Reshaping a nanobody against an actinomycete cupin

The target was a quercetin dioxygenase-like cupin family protein from Actinomycetes: MDIELVTAADGELIDNGLLQIRIIEDGSNTGHRLGITEVRLGPAAAGPPQHLHRSHEETFYVVSGRVRFTSGQRHADLTAGGLVTAPIGVPHTFANPDTERGAVLLVTYTPDRYIGYFRDMARLDCGVDGLHESAYLELMSRYDTEPFPPR

The starting binder was a nanobody of 124 residues: QVQLQESGGGLVQAGGSLRLSCAASEHLPGDYAVGWFRQAPGKEREFVAAIMLWPGMIYYADSVKGRFTISRDNAKRTQYLQMSSLKPEDTAVYYCAALDGDHPAELSEGYGYWGQGTQVTVSS

Backbone model:
Amino acid sequence: MDIELVTAADGELIDNGLLQIRIIEDGSNTGHRLGITEVRLGPAAAGPPQHLHRSHEETFYVVSGRVRFTSGQRHADLTAGGLVTAPIGVPHTFANPDTERGAVLLVTYTPDRYIGYFRDMARLDCGVDGLHESAYLELMSRYDTEPFPPR
Amino acid sequence: QVQLQESGGGLVQAGGSLRLSCAASEHLPGDYAVGWFRQAPGKEREFVAAIMLWPGMIYYADSVKGRFTISRDNAKRTQYLQMSSLKPEDTAVYYCAALDGDHPAELSEGYGYWGQGTQVTVSS
Repeated sequence: MDIELVTAADGELIDNGLLQIRIIEDGSNTGHRLGITEVRLGPAAAGPPQHLHRSHEETFYVVSGRVRFTSGQRHADLTAGGLVTAPIGVPHTFANPDTERGAVLLVTYTPDRYIGYFRDMARLDCGVDGLHESAYLELMSRYDTEPFPPR
Repeated sequence: QVQLQESGGGLVQAGGSLRLSCAASEHLPGDYAVGWFRQAPGKEREFVAAIMLWPGMIYYADSVKGRFTISRDNAKRTQYLQMSSLKPEDTAVYYCAALDGDHPAELSEGYGYWGQGTQVTVSS
């Protein structure tokens, strides 16, 4: 068993036009204990609606730029070197409040299962027919993820 | 609260192109969708296109698929509707709208914020 190398030019890229997610470690090299992504936020990028996870925790390390993290009604802006931990059951979201500059996060997932959410999200149908939002909510539920506040 | 302002409407010949813009007065949270509806005289308002700000899903009405493209510049709080291969049947007042929350993006009743509309006229 050897070390695994992922260079800045490598990784599985998912780009939805609002932000770019690069899967650096999908858990296959960690016995499914740890997943890692790099998340690039464009200027003024909105993040997800506030949500919580029931089956994994996340950490958000600010690599560059400014990121606003929200939990409940409280928020904080962090810059490079800052870290947010989102424990299981704790609501959170993030956004880039800077209208001129991008931001970069390194995000960890323990365990790795939630990496599959990003792959499945990239495959959602973009048509106007059918139950597009229902499929999105079903996807969140499949990964033990709930909107906050609850519906 | 949120105010939406359309621009870019006008007169264009069939087969031509036109780009509509819609600017919001403030940044929208990720659980919003922004969309375009249109209304021809004597007809009900009809869905054209929408983009959910998270995770960026885009919806088109069947009548415009392949001809219209919706996009967004978050820093400018502006979405665009690029209309190509225009037909006389595309003649309408085009409205920009914003939806907050978990409602079908194609249904106008869920949209709580509306622009004043911009006229698009496609001549034969």

The site combined target loops around Leu18, Pro49 and Leu131 with helical residues such as Met121, Glu133 and Tyr136. All structures and outcomes below were computed, and none was checked by experiment. Numbering runs sequentially along each chain and follows no antibody scheme. Substitutions always refer to the binder, whose variable loops are CDR1, CDR2 and CDR3. Each mutant was made from the incumbent, the best design so far.

The first mutant, Leu28Ile/Met57Glu/Pro104Asn, altered one residue in each CDR. The starting design could not be placed reliably on the target, so the old contacts were unknown. The mutant was expected to bind less tightly than the incumbent. Its placement was also uncertain, leaving no structural explanation.

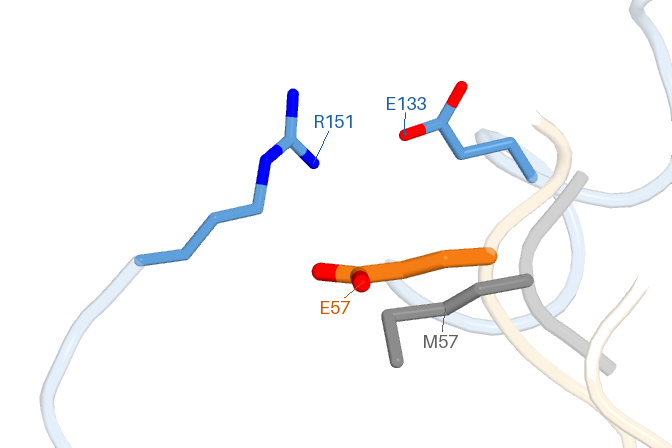
Met57Glu is shown with target Glu133 and Arg151, the old side chain in gray, the new in orange and the target residues in blue. Each close-up shows one of several predicted models, with close polar atoms joined by dashes; some don't hold up in repeat predictions, and the text doesn't count them.

Trp54Arg/Tyr59Asn replaced two CDR2 aromatics, neither with known partners. Predicted binding was looser than the incumbent's. No dependable pose emerged, so any cost of trading rings for polar groups remained conjecture.

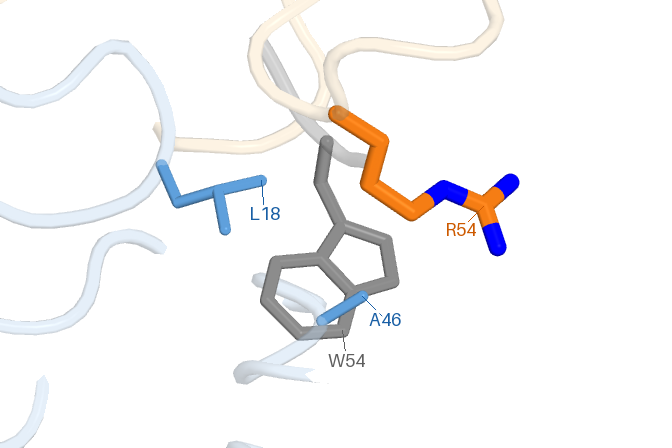
Trp54Arg is shown with target Leu18 and Ala46.

Leu53Tyr/Tyr59Val/Leu99Phe enlarged a leucine in each of CDR2 and CDR3 and shrank Tyr59, again without known contacts. The modeling suggested that these substitutions loosened binding. The complex remained too uncertain to show why.

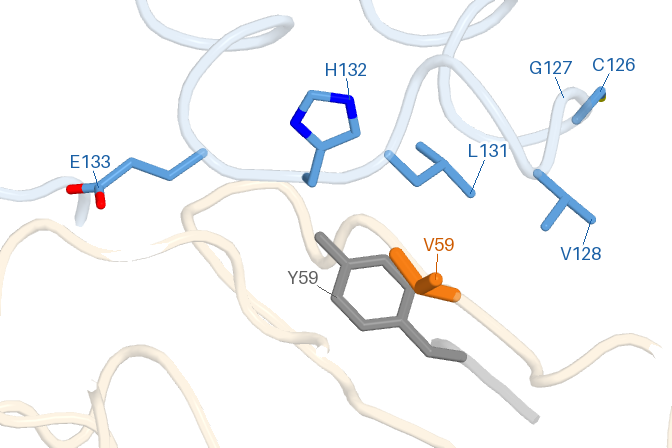
Tyr59Val is shown with target Leu131, His132 and Glu133.

Met57Phe/Ala105Asp put a ring in CDR2 and an acid in CDR3, at positions whose partners were likewise undefined. The predicted result was poorer binding. No contacts could be trusted, and the starting design remained the incumbent.

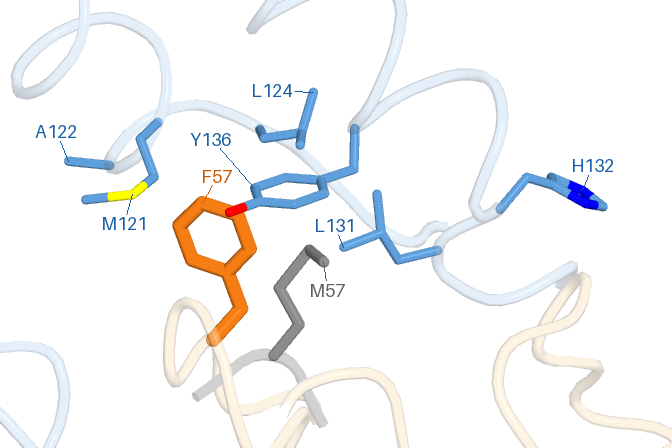
Met57Phe is shown with target Met121, Leu124, Leu131 and Tyr136.

Tyr32Asn/Met52Gln/Asp102Tyr/His103Phe made CDR1 and CDR2 more polar and CDR3 more aromatic. None of the old residues had assignable contacts. Against the target, this mutant was predicted to perform better, and it became the incumbent. It also had a credible pose. Binder Tyr102 hydrogen-bonded to the backbone of target Pro49 and lay against that proline and target His51, Tyr136, Leu137, Met140 and Pro147. Asn32 met target Pro49, Gln52 met target Tyr136, and Phe103 grazed target Glu133. Offering this largely nonpolar patch a ring in place of a carboxylate probably helped, although no substitution was tested alone.

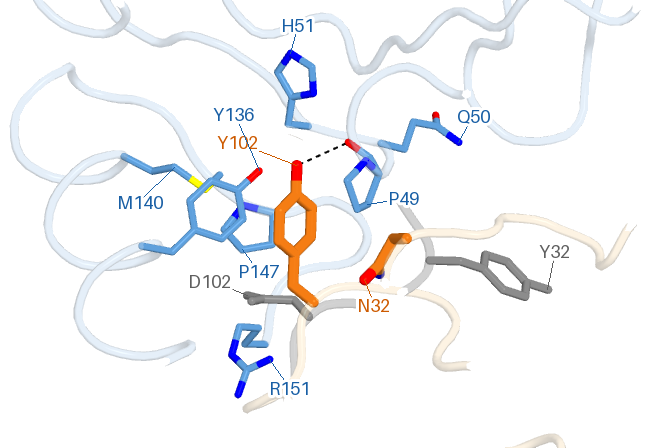
Asp102Tyr and Tyr32Asn are shown with target Pro49, His51, Tyr136, Met140 and Pro147.

Pro29Leu/Met57Ile/Ile58Thr came next. Pro29 in CDR1 had no consistent partner, while in CDR2 Met57 rested on target Leu124 and Cys126, and Ile58 brushed that cysteine. With these swaps the design became a much weaker binder in the prediction. It lost its defined pose, perhaps because branched isoleucine could not follow the surface as flexible methionine had, though the other substitutions could have contributed.

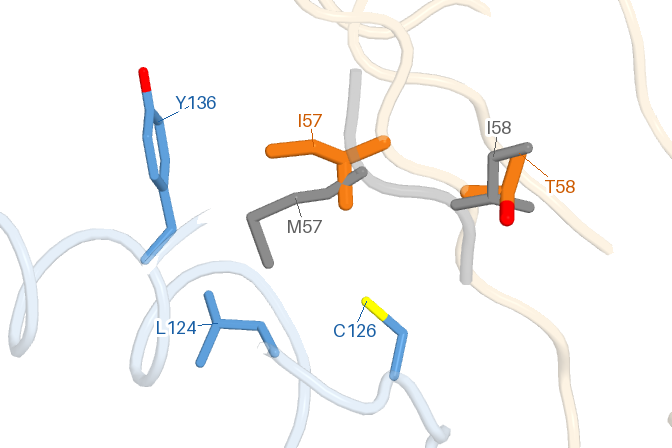
Met57Ile and Ile58Thr are shown with target Leu124, Cys126 and Tyr136.

Asp31Ile/Pro55Asn/Tyr111Ser involved all three loops. Asp31 skimmed target Ala46, and Tyr111 had no lasting contact. Pro55 lay against target Met121 and Tyr136, its backbone hydrogen-bonded to target Asn16. The mutant was expected to bind far more tightly and was carried forward. Asn55 kept the contact with target Met121, while Ile31 and Ser111 stayed as peripheral as their predecessors. The pose shifted, however, bringing binder His27 onto target Pro43 and binder Pro29 onto target Ala44 and Thr99, while some contacts elsewhere lapsed. The local changes explained little, so the gain may have come from this reseating.

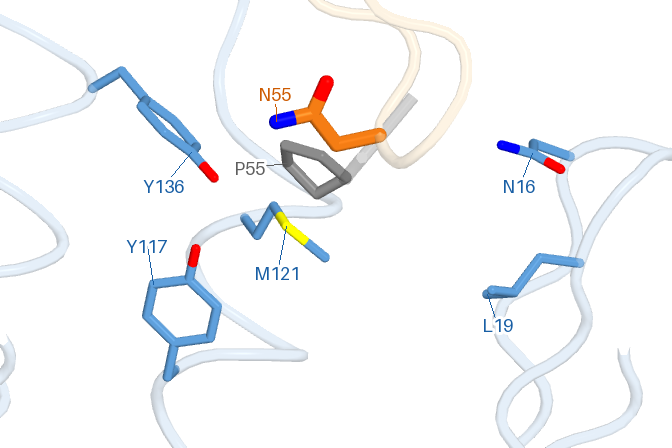
Pro55Asn is shown with target Asn16, Met121 and Tyr136.

Trp54Leu/Met57Ile/Phe103Gln/Pro104Tyr altered CDR2 and CDR3. Trp54 covered target Leu19, Gly47, Pro48 and Met121, with a backbone hydrogen bond to target Asn16. Met57 met target Leu124 and Leu131, Phe103 met target Glu133, Tyr136 and Arg151, and Pro104 grazed the same glutamate. Predicted binding was far looser than the incumbent's. The mutant could not be placed reliably, plausibly because two well-engaged aromatic side chains had gone at once.

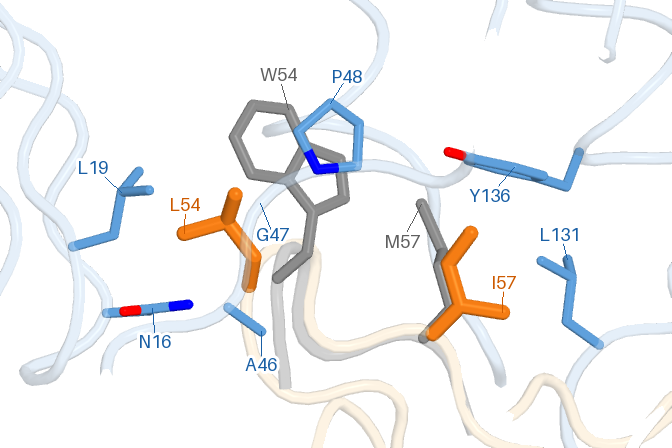
Trp54Leu and Met57Ile are shown with target Leu19, Gly47, Pro48 and Leu131.

Pro29Leu/Gly56Asn replaced a CDR1 proline lying against target Ala44 and Thr99 and a CDR2 glycine just reaching target Asn16. The modeled complex suggested tighter binding, and both substitutions were kept. Leu29 contacted target Ala44 and Pro97, and Asn56 lightly touched target Asn16, Gly17 and Cys126. Binder Asn32 regained its contact with target Pro49, and a hydrogen bond from binder Tyr102 moved from the backbone of target Gly47 to that of Pro49. Better seating on this loop may have mattered. Pro29Leu had also appeared in a rejected mutant, a reminder that a combination's result need not apply to each member.

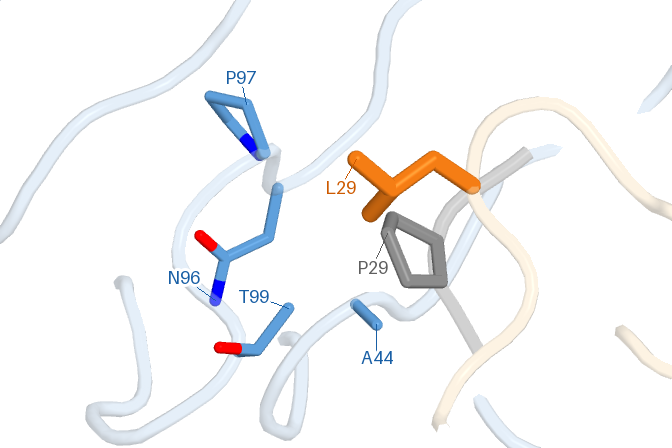
Pro29Leu is shown with target Ala44, Asn96, Pro97 and Thr99.

In Ile58Thr/Ala105Asn, the outgoing CDR2 isoleucine shared a main-chain hydrogen bond with target Leu131, and the CDR3 alanine had no regular partner. The computed verdict was poorer binding. Thr58 preserved the bond and Asn105 brushed target Glu133. Elsewhere, binder Leu53 lost its main-chain bond to target Leu18, and binder Trp54 left target Leu19. The cost therefore seemed indirect, arising from how CDR2 sat.

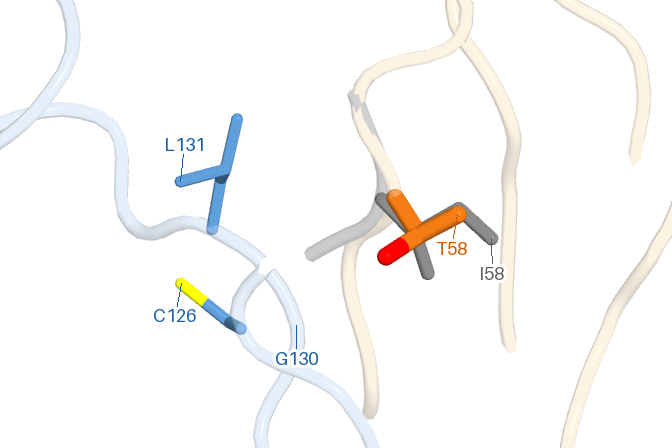
Ile58Thr is shown with target Cys126, Gly130 and Leu131.

Gln52Arg/Tyr59His/Gly101Glu/Phe103Thr introduced charges at two positions that grazed target Pro49. It also replaced Tyr59, which lay along target Leu131, His132 and Glu133, and Phe103, which met target Glu133, Tyr136, Leu137 and Arg151. Against the target, the mutant was predicted to perform far worse. Arg52 and His59 only skimmed target Glu133, and Glu101 and Thr103 found no stable partner. Lost aromatic packing was a likely cause, though the new charges could not be excluded.

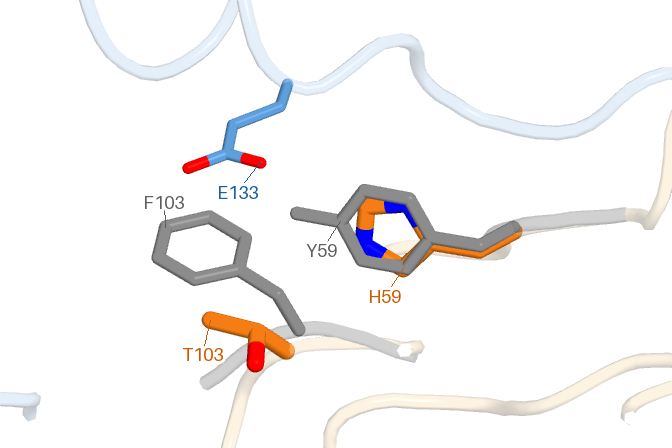
Phe103Thr and Tyr59His are shown with target Glu133.

His27Gln/Tyr59Asn changed the same CDR2 tyrosine together with a CDR1 histidine resting on target Ala44 and Thr99. These swaps left a much weaker predicted binder. Gln27 kept both partners, whereas Asn59 exchanged the ring's packing for a hydrogen bond to the backbone of target Leu131. Binder Asn55 and Met57 also lost their respective contacts with target Met121 and Leu124. This pointed to position 59, where a polar bond apparently could not replace a broad ring.

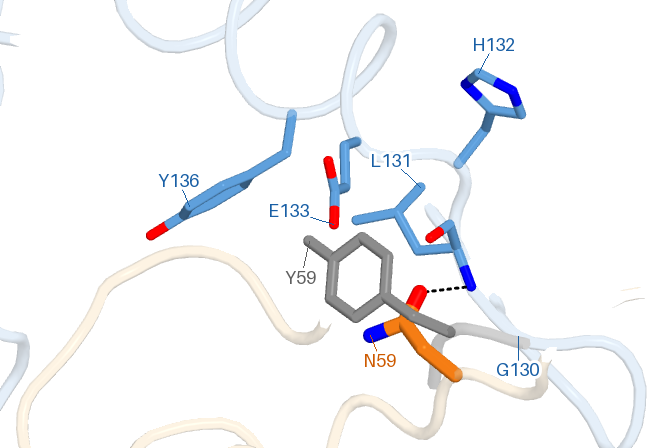
Tyr59Asn is shown with target Leu131, His132 and Glu133.

Leu53Tyr/Tyr59His/Tyr102Arg again altered the tyrosine beside target His132. Leu53 held target Leu18 through packing and a main-chain hydrogen bond. Tyr102 sat among target Pro48, Pro49, His51, Tyr136, Met140 and Pro147, hydrogen-bonding to that histidine and the Pro49 backbone. The mutant was expected to bind far less tightly. No reliable pose survived. Burying arginine in the mostly nonpolar pocket would probably be costly, but its effect was not separated from the others.

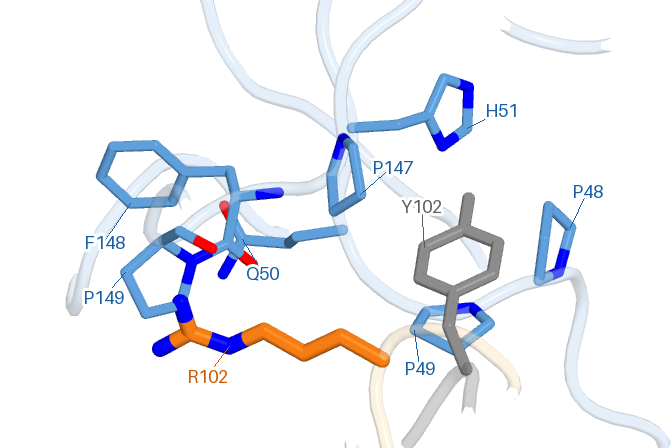
Tyr102Arg is shown with target Pro48, Pro49, His51 and Pro147.

Asp100Phe/Phe103Arg was confined to CDR3, where Asp100 brushed target Pro49 and Phe103 spanned target Glu133, Tyr136, Leu137 and Arg151. Computed binding was far looser than the incumbent's. Phe100 made no persistent contact. Arg103 packed only against target Glu133 and brought its positive charge near target Arg151. Repulsion and lost nonpolar contact probably outweighed any attraction to the glutamate.

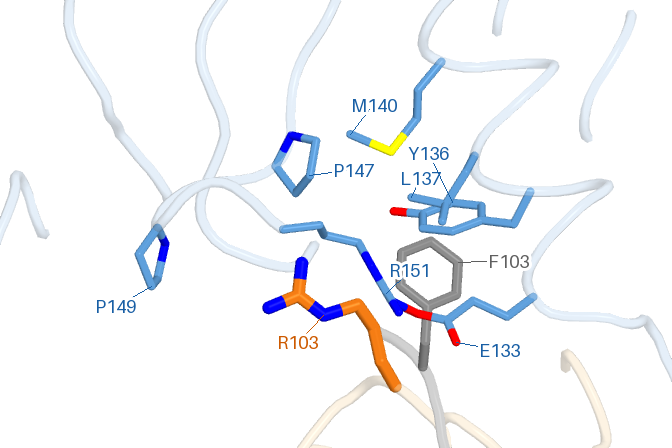
Phe103Arg is shown with target Glu133, Tyr136, Leu137 and Arg151.

Tyr102Leu/Pro104Val replaced the CDR3 tyrosine bonded to target Pro49 and His51, and the proline at the edge of target Glu133. On balance, predicted binding was poorer. Leu102 retained only target Pro49 and Tyr136, while Val104 gained packing and a backbone hydrogen bond with target Glu133. Leucine seemed a partial substitute, suitably nonpolar but lacking tyrosine's reach and hydroxyl.

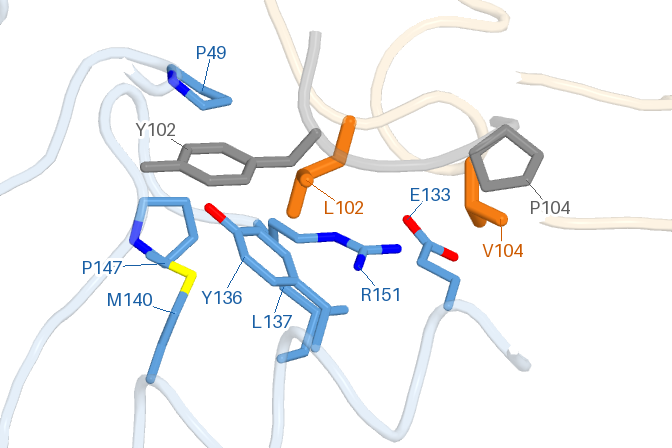
Tyr102Leu and Pro104Val are shown with target Pro49, Glu133 and Tyr136.

Ile31Val/Tyr59Ser/Phe103Leu/Pro104Leu changed both aromatics flanking target Glu133, the proline grazing it, and the CDR1 isoleucine near target Ala46. Against the target, this mutant performed far worse in the prediction. Ser59 scarcely reached target Leu131 and Glu133, and Leu103 lost target Tyr136 while keeping its other partners. Val31 remained marginal. A backbone hydrogen bond from Leu104 to target Glu133 apparently could not make up for the missing rings.

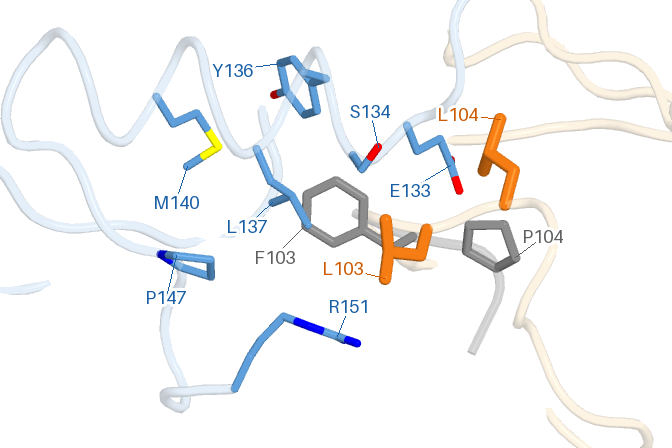
Phe103Leu and Pro104Leu are shown with target Glu133, Tyr136, Leu137 and Arg151.

The best design overall was therefore the incumbent established by Pro29Leu/Gly56Asn: QVQLQESGGGLVQAGGSLRLSCAASEHLLGINAVGWFRQAPGKEREFVAAIQLWNNMIYYADSVKGRFTISRDNAKRTQYLQMSSLKPEDTAVYYCAALDGYFPAELSEGSGYWGQGTQVTVSS

It also carried Tyr32Asn/Met52Gln/Asp102Tyr/His103Phe and Asp31Ile/Pro55Asn/Tyr111Ser. Its predicted binding was far better than the starting design's, although the interface was modeled with only moderate confidence.

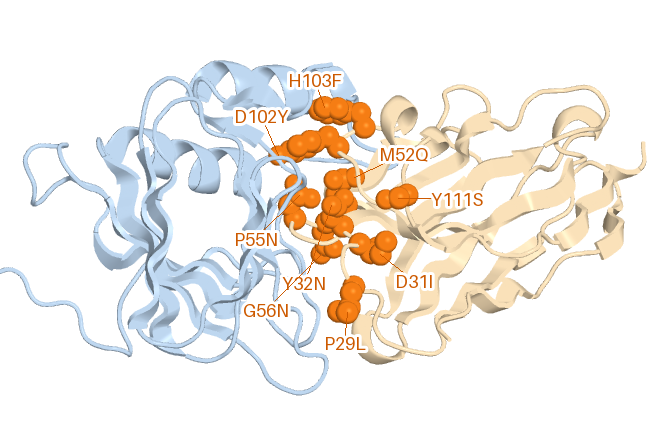
The final complex is shown with the target in pale blue, the binder in pale orange and side chains differing from the start as orange spheres.

The predictions favored an aromatic core shared between CDR2 and CDR3. Binder position 102 suited tyrosine, whose ring could fill the pocket around target Pro49 and His51 while its hydroxyl offered hydrogen bonds. Position 103 suited phenylalanine against target Tyr136, Leu137 and Arg151, position 59 tyrosine along target Leu131 to Glu133, and position 54 tryptophan between target Leu19 and Pro48.

Around that core, the favored design used Leu53 and Ile58 for main-chain bonds to target Leu18 and Leu131, flexible Met57 against target Leu124, and Asn55 for a hydrogen bond to target Tyr136. Binder His27 and Leu29 covered the rim near target Ala44, and binder Glu106 formed a salt bridge with target Arg151. The predictions disfavored smaller or charged replacements for the core aromatics, notably arginine at 102 or 103, and new hydrogen bonds did not rescue mutants that had lost a ring. Because every mutant combined substitutions, each of these positional preferences remained an inference.